Side-chain changes in a minibinder against a bacterial protein tyrosine phosphatase

The starting design is a 94-residue minibinder that lays its second and third helices against a bacterial protein tyrosine phosphatase. Nothing has been tested at the bench, and all structures and effects on binding come from computation.

Target: MEKIVFVCLGNICRSPMAEFVMKDLVEKAGNESNFLIESRATSSWEHGNPIHSGTQTKLKEQKIAFDLQKGSQKISSEDFYEFDKIIAMDESNLENLRKMAPEGTSQKIAMLLEQGVPDPWFTGDFQETYQLVKTGCQRLLDEIV

Starting design: NLNKEYSEKDIKIITEKLADKLMKLLRKGKLPEDLSERIRKRAERILEYLLKNPSPDEIVEDFMMFVRYVANFFKIKIPDDYEEKVREVVKEYQ

The predicted pose of the binder on its target:
């Protein structure tokens, strides 16, 4: 089983989108049972808050199932040990994850895309976020399978 | 000191002071006014959350994470003494 966690600042825009896009990709590839896919935040500020409406709208438009009950959750020390891959959305996420990582876990941390995924909270562009996330998730799936 | 609860009055004062400091920083980036106001409001919500759930060193560290994230996105240089000035505001009400 491959365990993957996507991480952004607040766990309401980018990392939930990546979680559910990746779940959809593995399901359509017939590989759902071989993956555990989740998402987390580097911060606690959105704790318990739902997926951002912009991400929800984009997932609905793309016919991608998601969990309305999912709340934002900061990455824990246990998560660094539990997951095989810890995937940052941008350089700021990557830097913060490396600071938070327990000894011996930093090698699990990588960027989804070399250039990063711009934060749609600032840009307003959830279509761009979806396109980049789908591209990054498909590449990640191809590398694993 | 480490487990102090802030009063609602102090939370509002600290939040306003730190949001004002962030807005002074963001003026350097020449952001659209509506975006600057959205950022201020988000900063206020973050500060109210952090101050209601205080772990003192975490308050400054977590707020600075937000400040750095915003400044980095807009390519704004943070003055070397900015974090210490944030810490001084938080300590004033401890």
């Amino acid at each position: 089983m491959e365990k993957i966690v996507f991480v952004c600042l607040g766990n309401i825009c980018r990392s939930p989108m990546a979680e559910f896009v990746m779940k959809d990709l593995v399901e359509k590839a017939g590989n759902e049972s071989n993956f555990l896919i989740e998402s987390r935040a580097t911060s606690s500020w959105e704790h318990g808050n739902p997926i951002h409406s912009g991400t929800q709208t984009k997932l609905k438009e793309q016919k991608i199932a998601f969990d309305l009950q999912k709340g934002s959750q900061k990455i824990s020390s246990e998560d660094f040990y539990e997951f095989d891959k810890i995937i940052a959305m941008d350089e700021s996420n990557l830097e913060n994850l490396r600071k938070m990582a327990p000894e011996g876990t930093s090698q699990k941390i990588a960027m989804l895309l070399e250039q990063g995924v711009p934060d749609p909270w600032f840009t307003g562009d959830f279509q761009e976020t979806y396109q980049l996330v789908k591209t990054g998730c498909q590449r990640l799936l191809d590398e694993i399978v | 000191n480490l487990n102090k609860e802030y009063s609602e009055k102090d939370i509002k004062i600290i939040t306003e002071k730190l949001a004002d400091k962030l807005m002074k920083l963001l003026r350097k980036g020449k952001l659209p006014e509506d975006l600057s106001e959205r950022i201020r409001k988000r900063a206020e919500r973050i500060l109210e959350y952090l101050l209601k759930n205080p772990s003192p060193d975490e308050i400054v560290e977590d707020f600075m994470m937000f400040v750095r994230y915003v400044a980095n996105f807009f390519k704004i240089k943070i003055p070397d003494d900015y974090e210490e000035k944030v810490r001084e505001v938080v300590k004033e009400y401890q």

The binder's Ile46, Tyr49, Met65 and Phe66 gather around the target's Trp45, while its Ile39, Val70, Phe73 and Phe74 surround the target's Phe122. Binder Tyr69 hydrogen-bonds to the target's Arg14, Asp90 and Asp119. Each step mutates the binder's working design, the best so far, and is judged against it.

The first step puts glutamine in place of Arg42, asparagine in place of Tyr49 and tryptophan in place of Phe73. Computed binding stays about level. Gln42 turns a salt bridge with the target's Glu46 into a hydrogen bond, and Asn49 lets go of target Ser44 and Trp45. Trp73 spreads beyond target Phe122 to Pro118, Asp119 and Thr123. Gains and losses may cancel, and none of the mutations is kept.

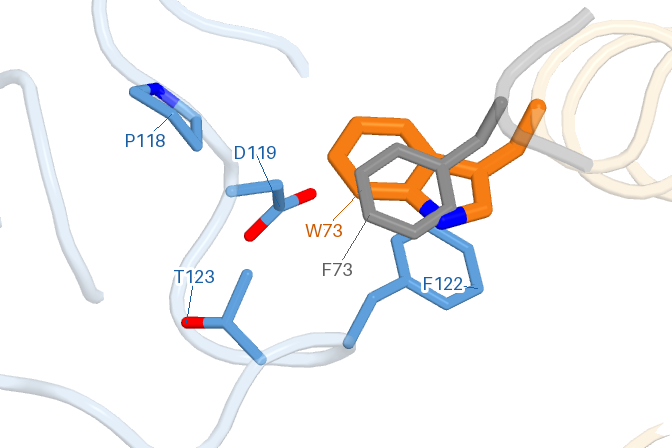
Tryptophan in place of Phe73 near target Pro118, Asp119, Phe122 and Thr123, with the old side chain gray, the new one orange and target residues blue. The close-ups each come from a single predicted structure, whose polar contacts are dashed; the discussion ignores those that don't recur across predictions.

Glutamate in place of Arg38 is expected to reduce affinity. The arginine hydrogen-bonds to the backbone of the target's Trp121, whereas glutamate only grazes that residue, probably because a carboxylate has no hydrogen to offer a backbone carbonyl. Arg38 stays.

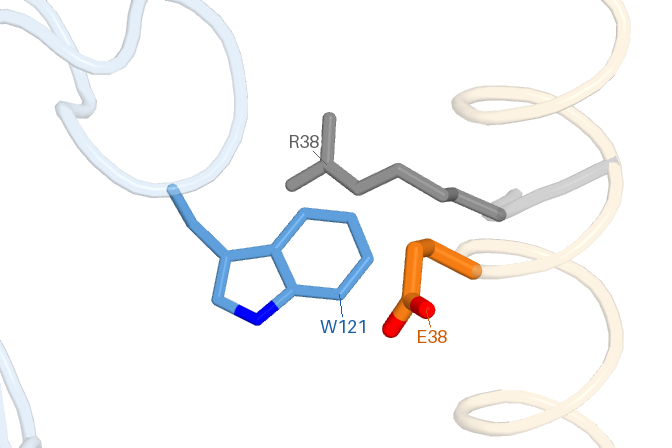
Glutamate in place of Arg38, beside target Trp121.

With leucine in place of Arg42, predicted affinity hardly moves. Leucine still rests on the target's Trp121, and binder Arg45 takes over the salt bridge to target Glu46, which may cover the loss. The working design is unchanged.

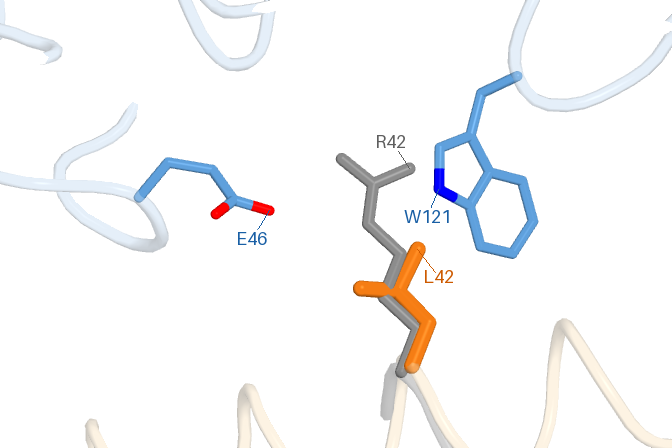
Leucine in place of Arg42, with target Glu46 and Trp121.

Tyrosine in place of both Phe66 and Phe73 makes the design more likely to bind, by the model. Tyr66 lies against the target's Trp45 as before, and Tyr73 reaches target Asp119 as well as Phe122. A hydroxyl may suit this polar border, although the two mutations cannot be credited separately. Both enter the working design.

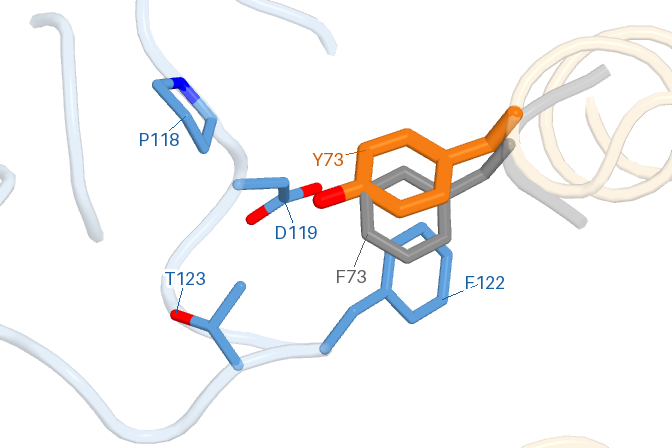
Tyrosine in place of Phe73, with target Pro118, Asp119, Phe122 and Thr123.

Next come tyrosine in place of Leu35, tyrosine in place of Arg45 and alanine in place of Val70. Computed binding falls sharply, and the model finds no reliable placement. The original residues only skim the target's Phe122 or Trp121, so their contacts do not explain the loss. The set is discarded.

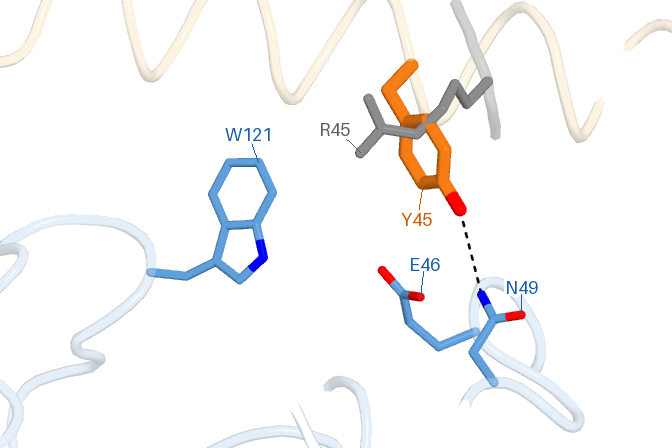
Tyrosine in place of Arg45, near target Glu46, Asn49 and Trp121.

Leucine in place of Ile46, with arginine in place of Tyr73, is expected to reduce affinity greatly. Ile46 had rested on the target's Trp45 and Tyr73 on its Asp119 and Phe122, and the complex is now uncertain. Disturbing both aromatic patches at once may be too much, and neither mutation is retained.

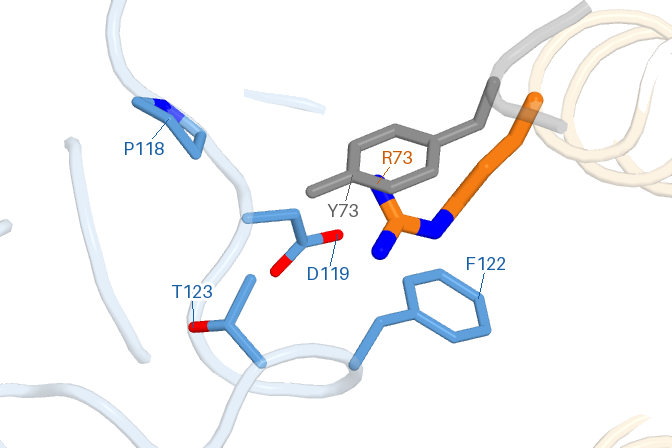
Arginine in place of Tyr73, with target Pro118, Asp119, Phe122 and Thr123.

Another step combines leucine in place of Arg42, glutamate in place of Leu50 and asparagine in place of Tyr69. The design is far less likely to bind, by the model, and has no dependable docked position. Leu42 was tolerated alone, which points toward the others. Glu50 puts a charge where leucine met the target's Trp45, and Asn69 is probably too short to reach target Arg14. All are dropped.

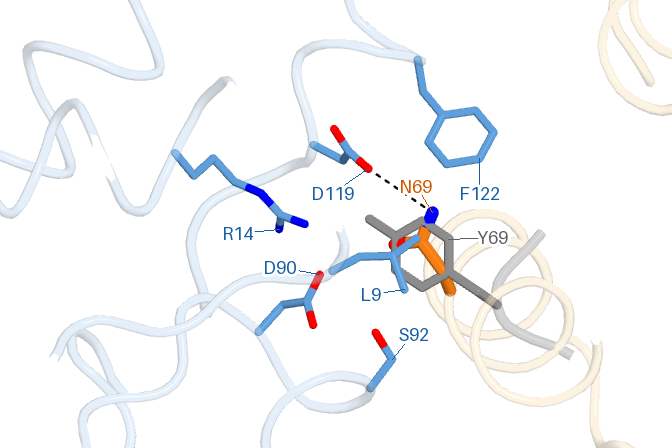
Asparagine in place of Tyr69, with target Leu9, Arg14, Asp90, Ser92, Asp119 and Phe122.

With phenylalanine in place of Ile39, leucine in place of Met65 and tryptophan in place of Tyr66, computed binding drops steeply. Ile39 had touched the target's Phe122, Tyr66 its Trp45, and Met65 its Leu9, Thr42, Ser43 and Trp45. No trustworthy arrangement emerges, perhaps because larger rings and a branched chain crowd a close fit. The mutations are set aside.

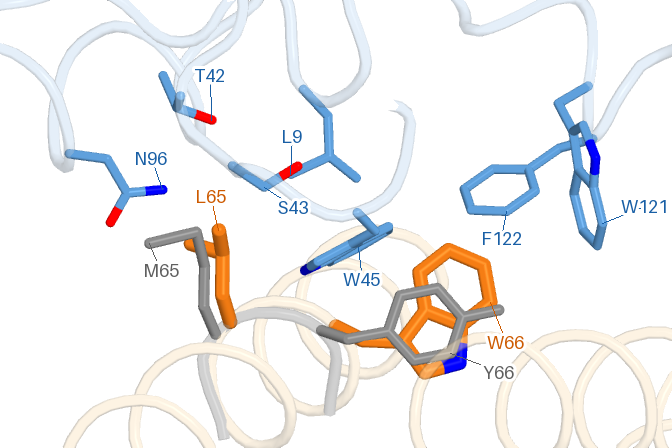
Leucine in place of Met65 and tryptophan in place of Tyr66, with target Leu9, Thr42, Ser43, Trp45, Asn96, Trp121 and Phe122.

Methionine in place of Arg45, arginine in place of Met65 and isoleucine in place of Phe74 are together expected to cut affinity severely. The model cannot settle on a complex. A charge at position 65 beside the target's Leu9, or the loss of a ring against its Phe122, could be responsible. Nothing is carried forward.

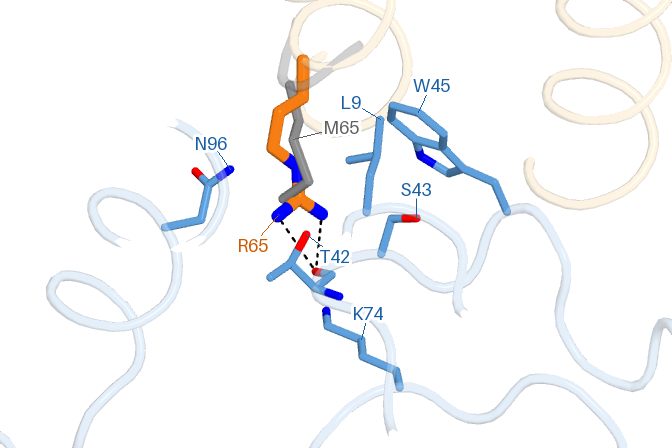
Arginine in place of Met65, with target Leu9, Thr42, Ser43, Trp45, Lys74 and Asn96.

Histidine in place of Tyr73, on its own, sends computed binding far down. Histidine keeps the contact with the target's Phe122 but misses Asp119, against which binder Tyr69 now packs. The smaller, more polar ring probably covers this surface poorly, though the contact change is modest for such a loss. Tyr73 remains.

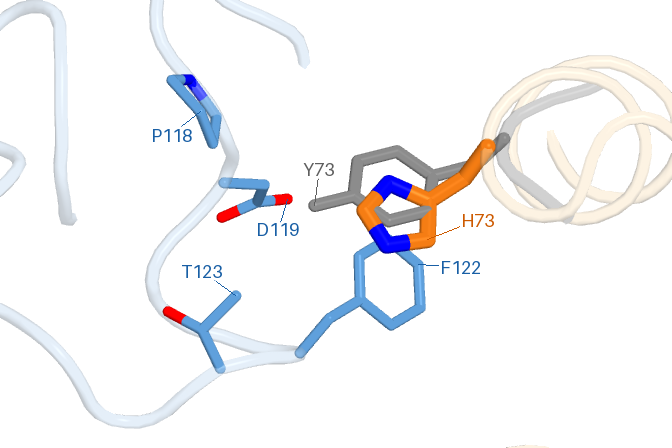
Histidine in place of Tyr73, with target Pro118, Asp119, Phe122 and Thr123.

Serine in place of Asn72 leaves expected affinity much the same. Neither side chain makes a lasting contact with the target, and the asparagine is kept.

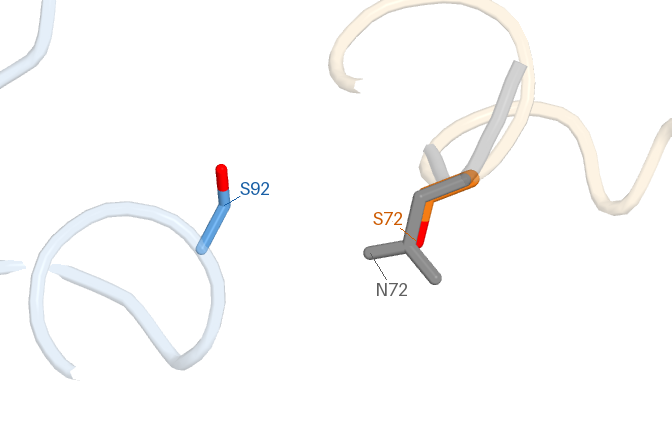
Serine in place of Asn72, near target Ser92.

Alanine in place of Leu35, with phenylalanine in place of Tyr73, makes binding much less likely, by the model. Ala35 gives up a faint touch on the target's Phe122, and Phe73 holds Phe122 without reaching Asp119. Binder Tyr49 also leaves target Trp45, and a new salt bridge from Arg45 to target Glu46 does not appear to compensate. The pair is rejected.

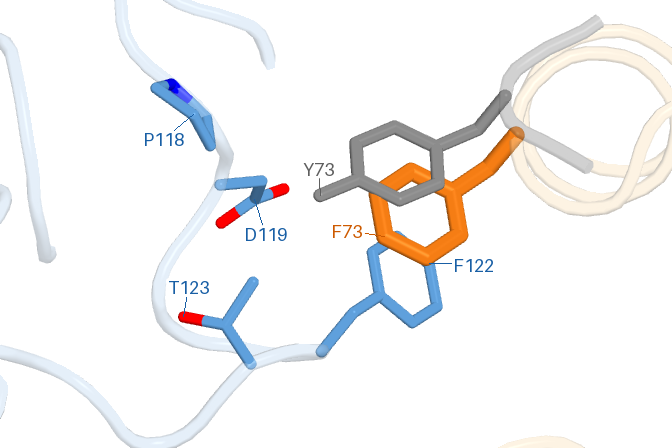
Phenylalanine in place of Tyr73, with target Pro118, Asp119, Phe122 and Thr123.

When glycine in place of Asn72 accompanies phenylalanine in place of Tyr73, computed binding goes down. Position 72 still has no stable partner, and Phe73 again misses the target's Asp119. Binder Tyr49 slips off target Trp45, and Met65 off target Leu9 and Ser43. The recurring loss suggests that Tyr73's hydroxyl matters, though glycine may also loosen the helix. Neither mutation is adopted.

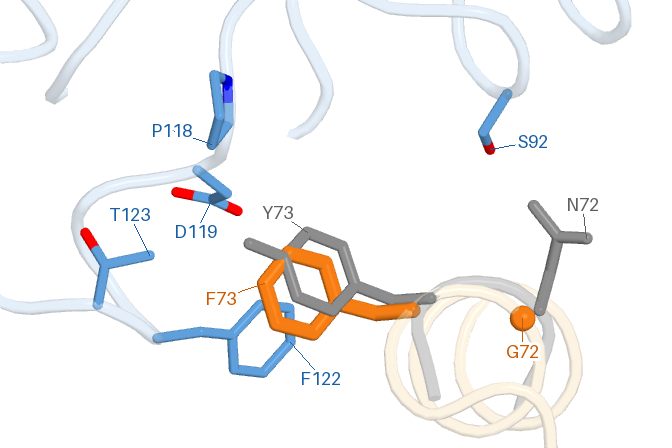
Phenylalanine in place of Tyr73 and glycine in place of Asn72, with target Ser92, Pro118, Asp119, Phe122 and Thr123.

Glutamate in place of Asp62 is expected to enhance affinity. Aspartate merely brushes the target's Ser44 and Trp45. Glutamate lies against both and against Ser43, hydrogen-bonds to the side chain and backbone of Ser44, and forms a salt bridge with target Lys74. One extra methylene apparently brings the same charge within reach of these partners. Although binder Tyr73 loses its contact with target Asp119, Glu62 joins the working design.

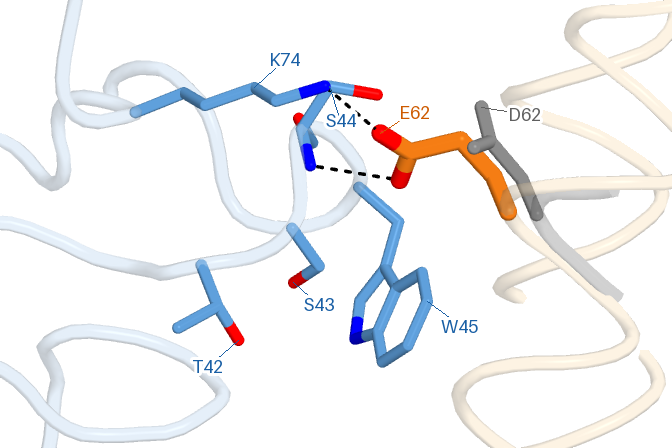
Glutamate in place of Asp62, with target Thr42, Ser43, Ser44, Trp45 and Lys74.

Glutamate in place of Arg45 makes no clear difference to computed binding. It removes a salt bridge that Arg45 now forms with the target's Glu46, and binder Ile39 leaves target Phe122. That bridge seems dispensable, but the working design keeps its arginine.

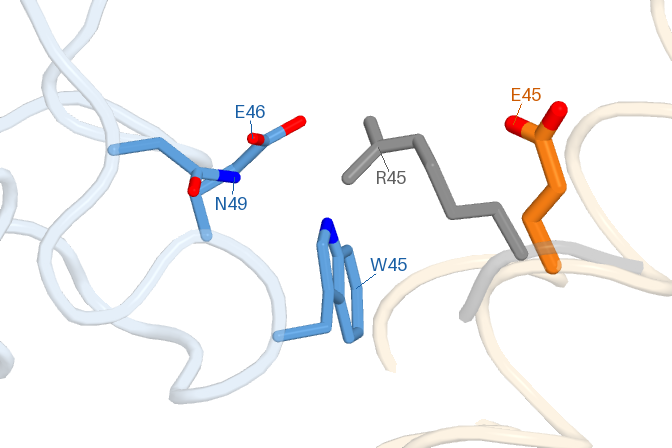
Glutamate in place of Arg45, with target Trp45, Glu46 and Asn49.

With proline in place of Met65, the design is far less likely to bind, by the model, and cannot be placed with confidence. Methionine had fitted among the target's Leu9, Thr42, Ser43 and Asn96. Proline lacks that reach and probably distorts the third helix, so Met65 stays.

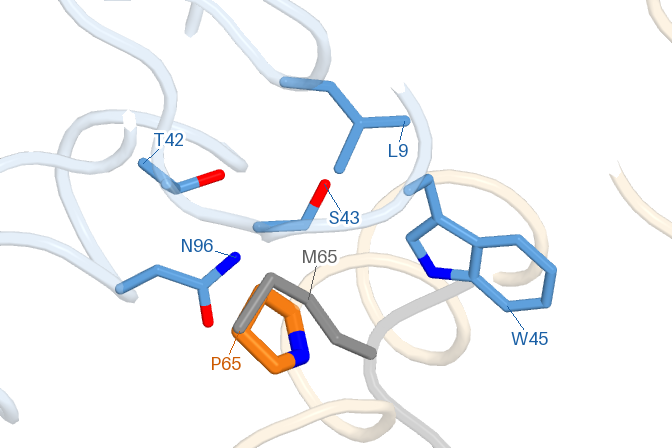
Proline in place of Met65, with target Leu9, Thr42, Ser43, Trp45 and Asn96.

Phenylalanine in place of Tyr69, with asparagine in place of Val70, lowers predicted affinity drastically. No convincing complex forms. Phenylalanine lacks the hydroxyl that bonded to the target's Arg14, Asp90 and Asp119, and Asn70 brings a polar group near its Phe122. Either could be costly, and both are abandoned.

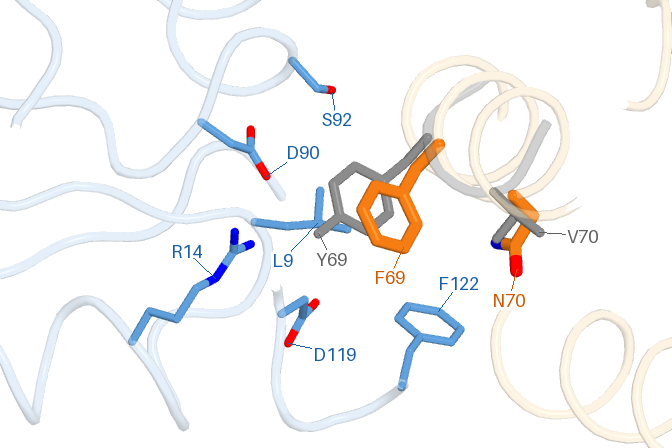
Phenylalanine in place of Tyr69 and asparagine in place of Val70, with target Leu9, Arg14, Asp90, Ser92, Asp119 and Phe122.

With phenylalanine in place of Tyr66, glutamate in place of Tyr69 and tyrosine in place of Phe74, computed binding goes up. Phe66 and Tyr74 preserve the contacts with the target's Trp45 and Phe122, respectively. Glu69 exchanges tyrosine's hydrogen bonds for a salt bridge to target Arg14 and hydrogen bonds to Ser92 and Asn93, despite the like charges of Asp90 and Asp119 nearby. Binder Arg68 also gains a hydrogen bond to target Asn96. A polar tip that reaches Arg14 may be what tyrosine and glutamate share, though no mutation here is tested alone. All three are kept.

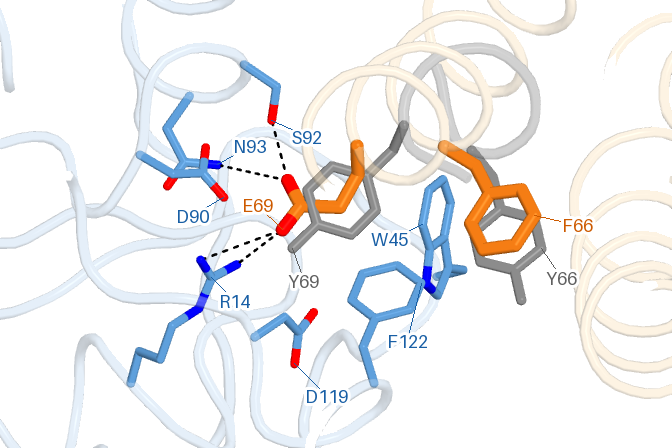
Glutamate in place of Tyr69 and phenylalanine in place of Tyr66, with target Arg14, Trp45, Asp90, Ser92, Asn93, Asp119 and Phe122.

This gives the best design overall, with Glu62, Glu69, Tyr73 and Tyr74, and with position 66 back at phenylalanine. It is far more likely to bind than the starting design, by the model, and its interface is predicted with confidence.

Final design: NLNKEYSEKDIKIITEKLADKLMKLLRKGKLPEDLSERIRKRAERILEYLLKNPSPDEIVEEFMMFVREVANYYKIKIPDDYEEKVREVVKEYQ

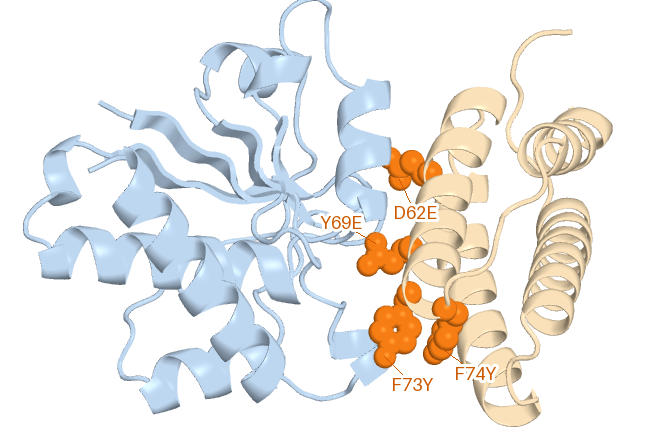
The final complex, with the target pale blue, the binder pale orange and side chains that differ from the start as orange spheres.

The predictions favor a binder that covers the target's exposed aromatic residues and reaches the polar groups beside them. Binder Ile46, Tyr49, Leu50 and Phe66 enclose target Trp45. Rings at binder positions 73 and 74 meet target Phe122, with tyrosine preferred at 73, while Arg38 bonds to the backbone of target Trp121. Position 62 does best with glutamate, which reaches target Ser44 and Lys74. Position 69 appears to need a long, polar-tipped side chain directed at target Arg14, and position 65 fares best with flexible methionine.

Binder positions 42, 45 and 72 tolerate some change. The predictions argue against glutamate at 38, proline at 65 and histidine at 73. Less firmly, since these come only in combination, they disfavor asparagine or phenylalanine at 69, phenylalanine or arginine at 73, and charges at 50 or 65.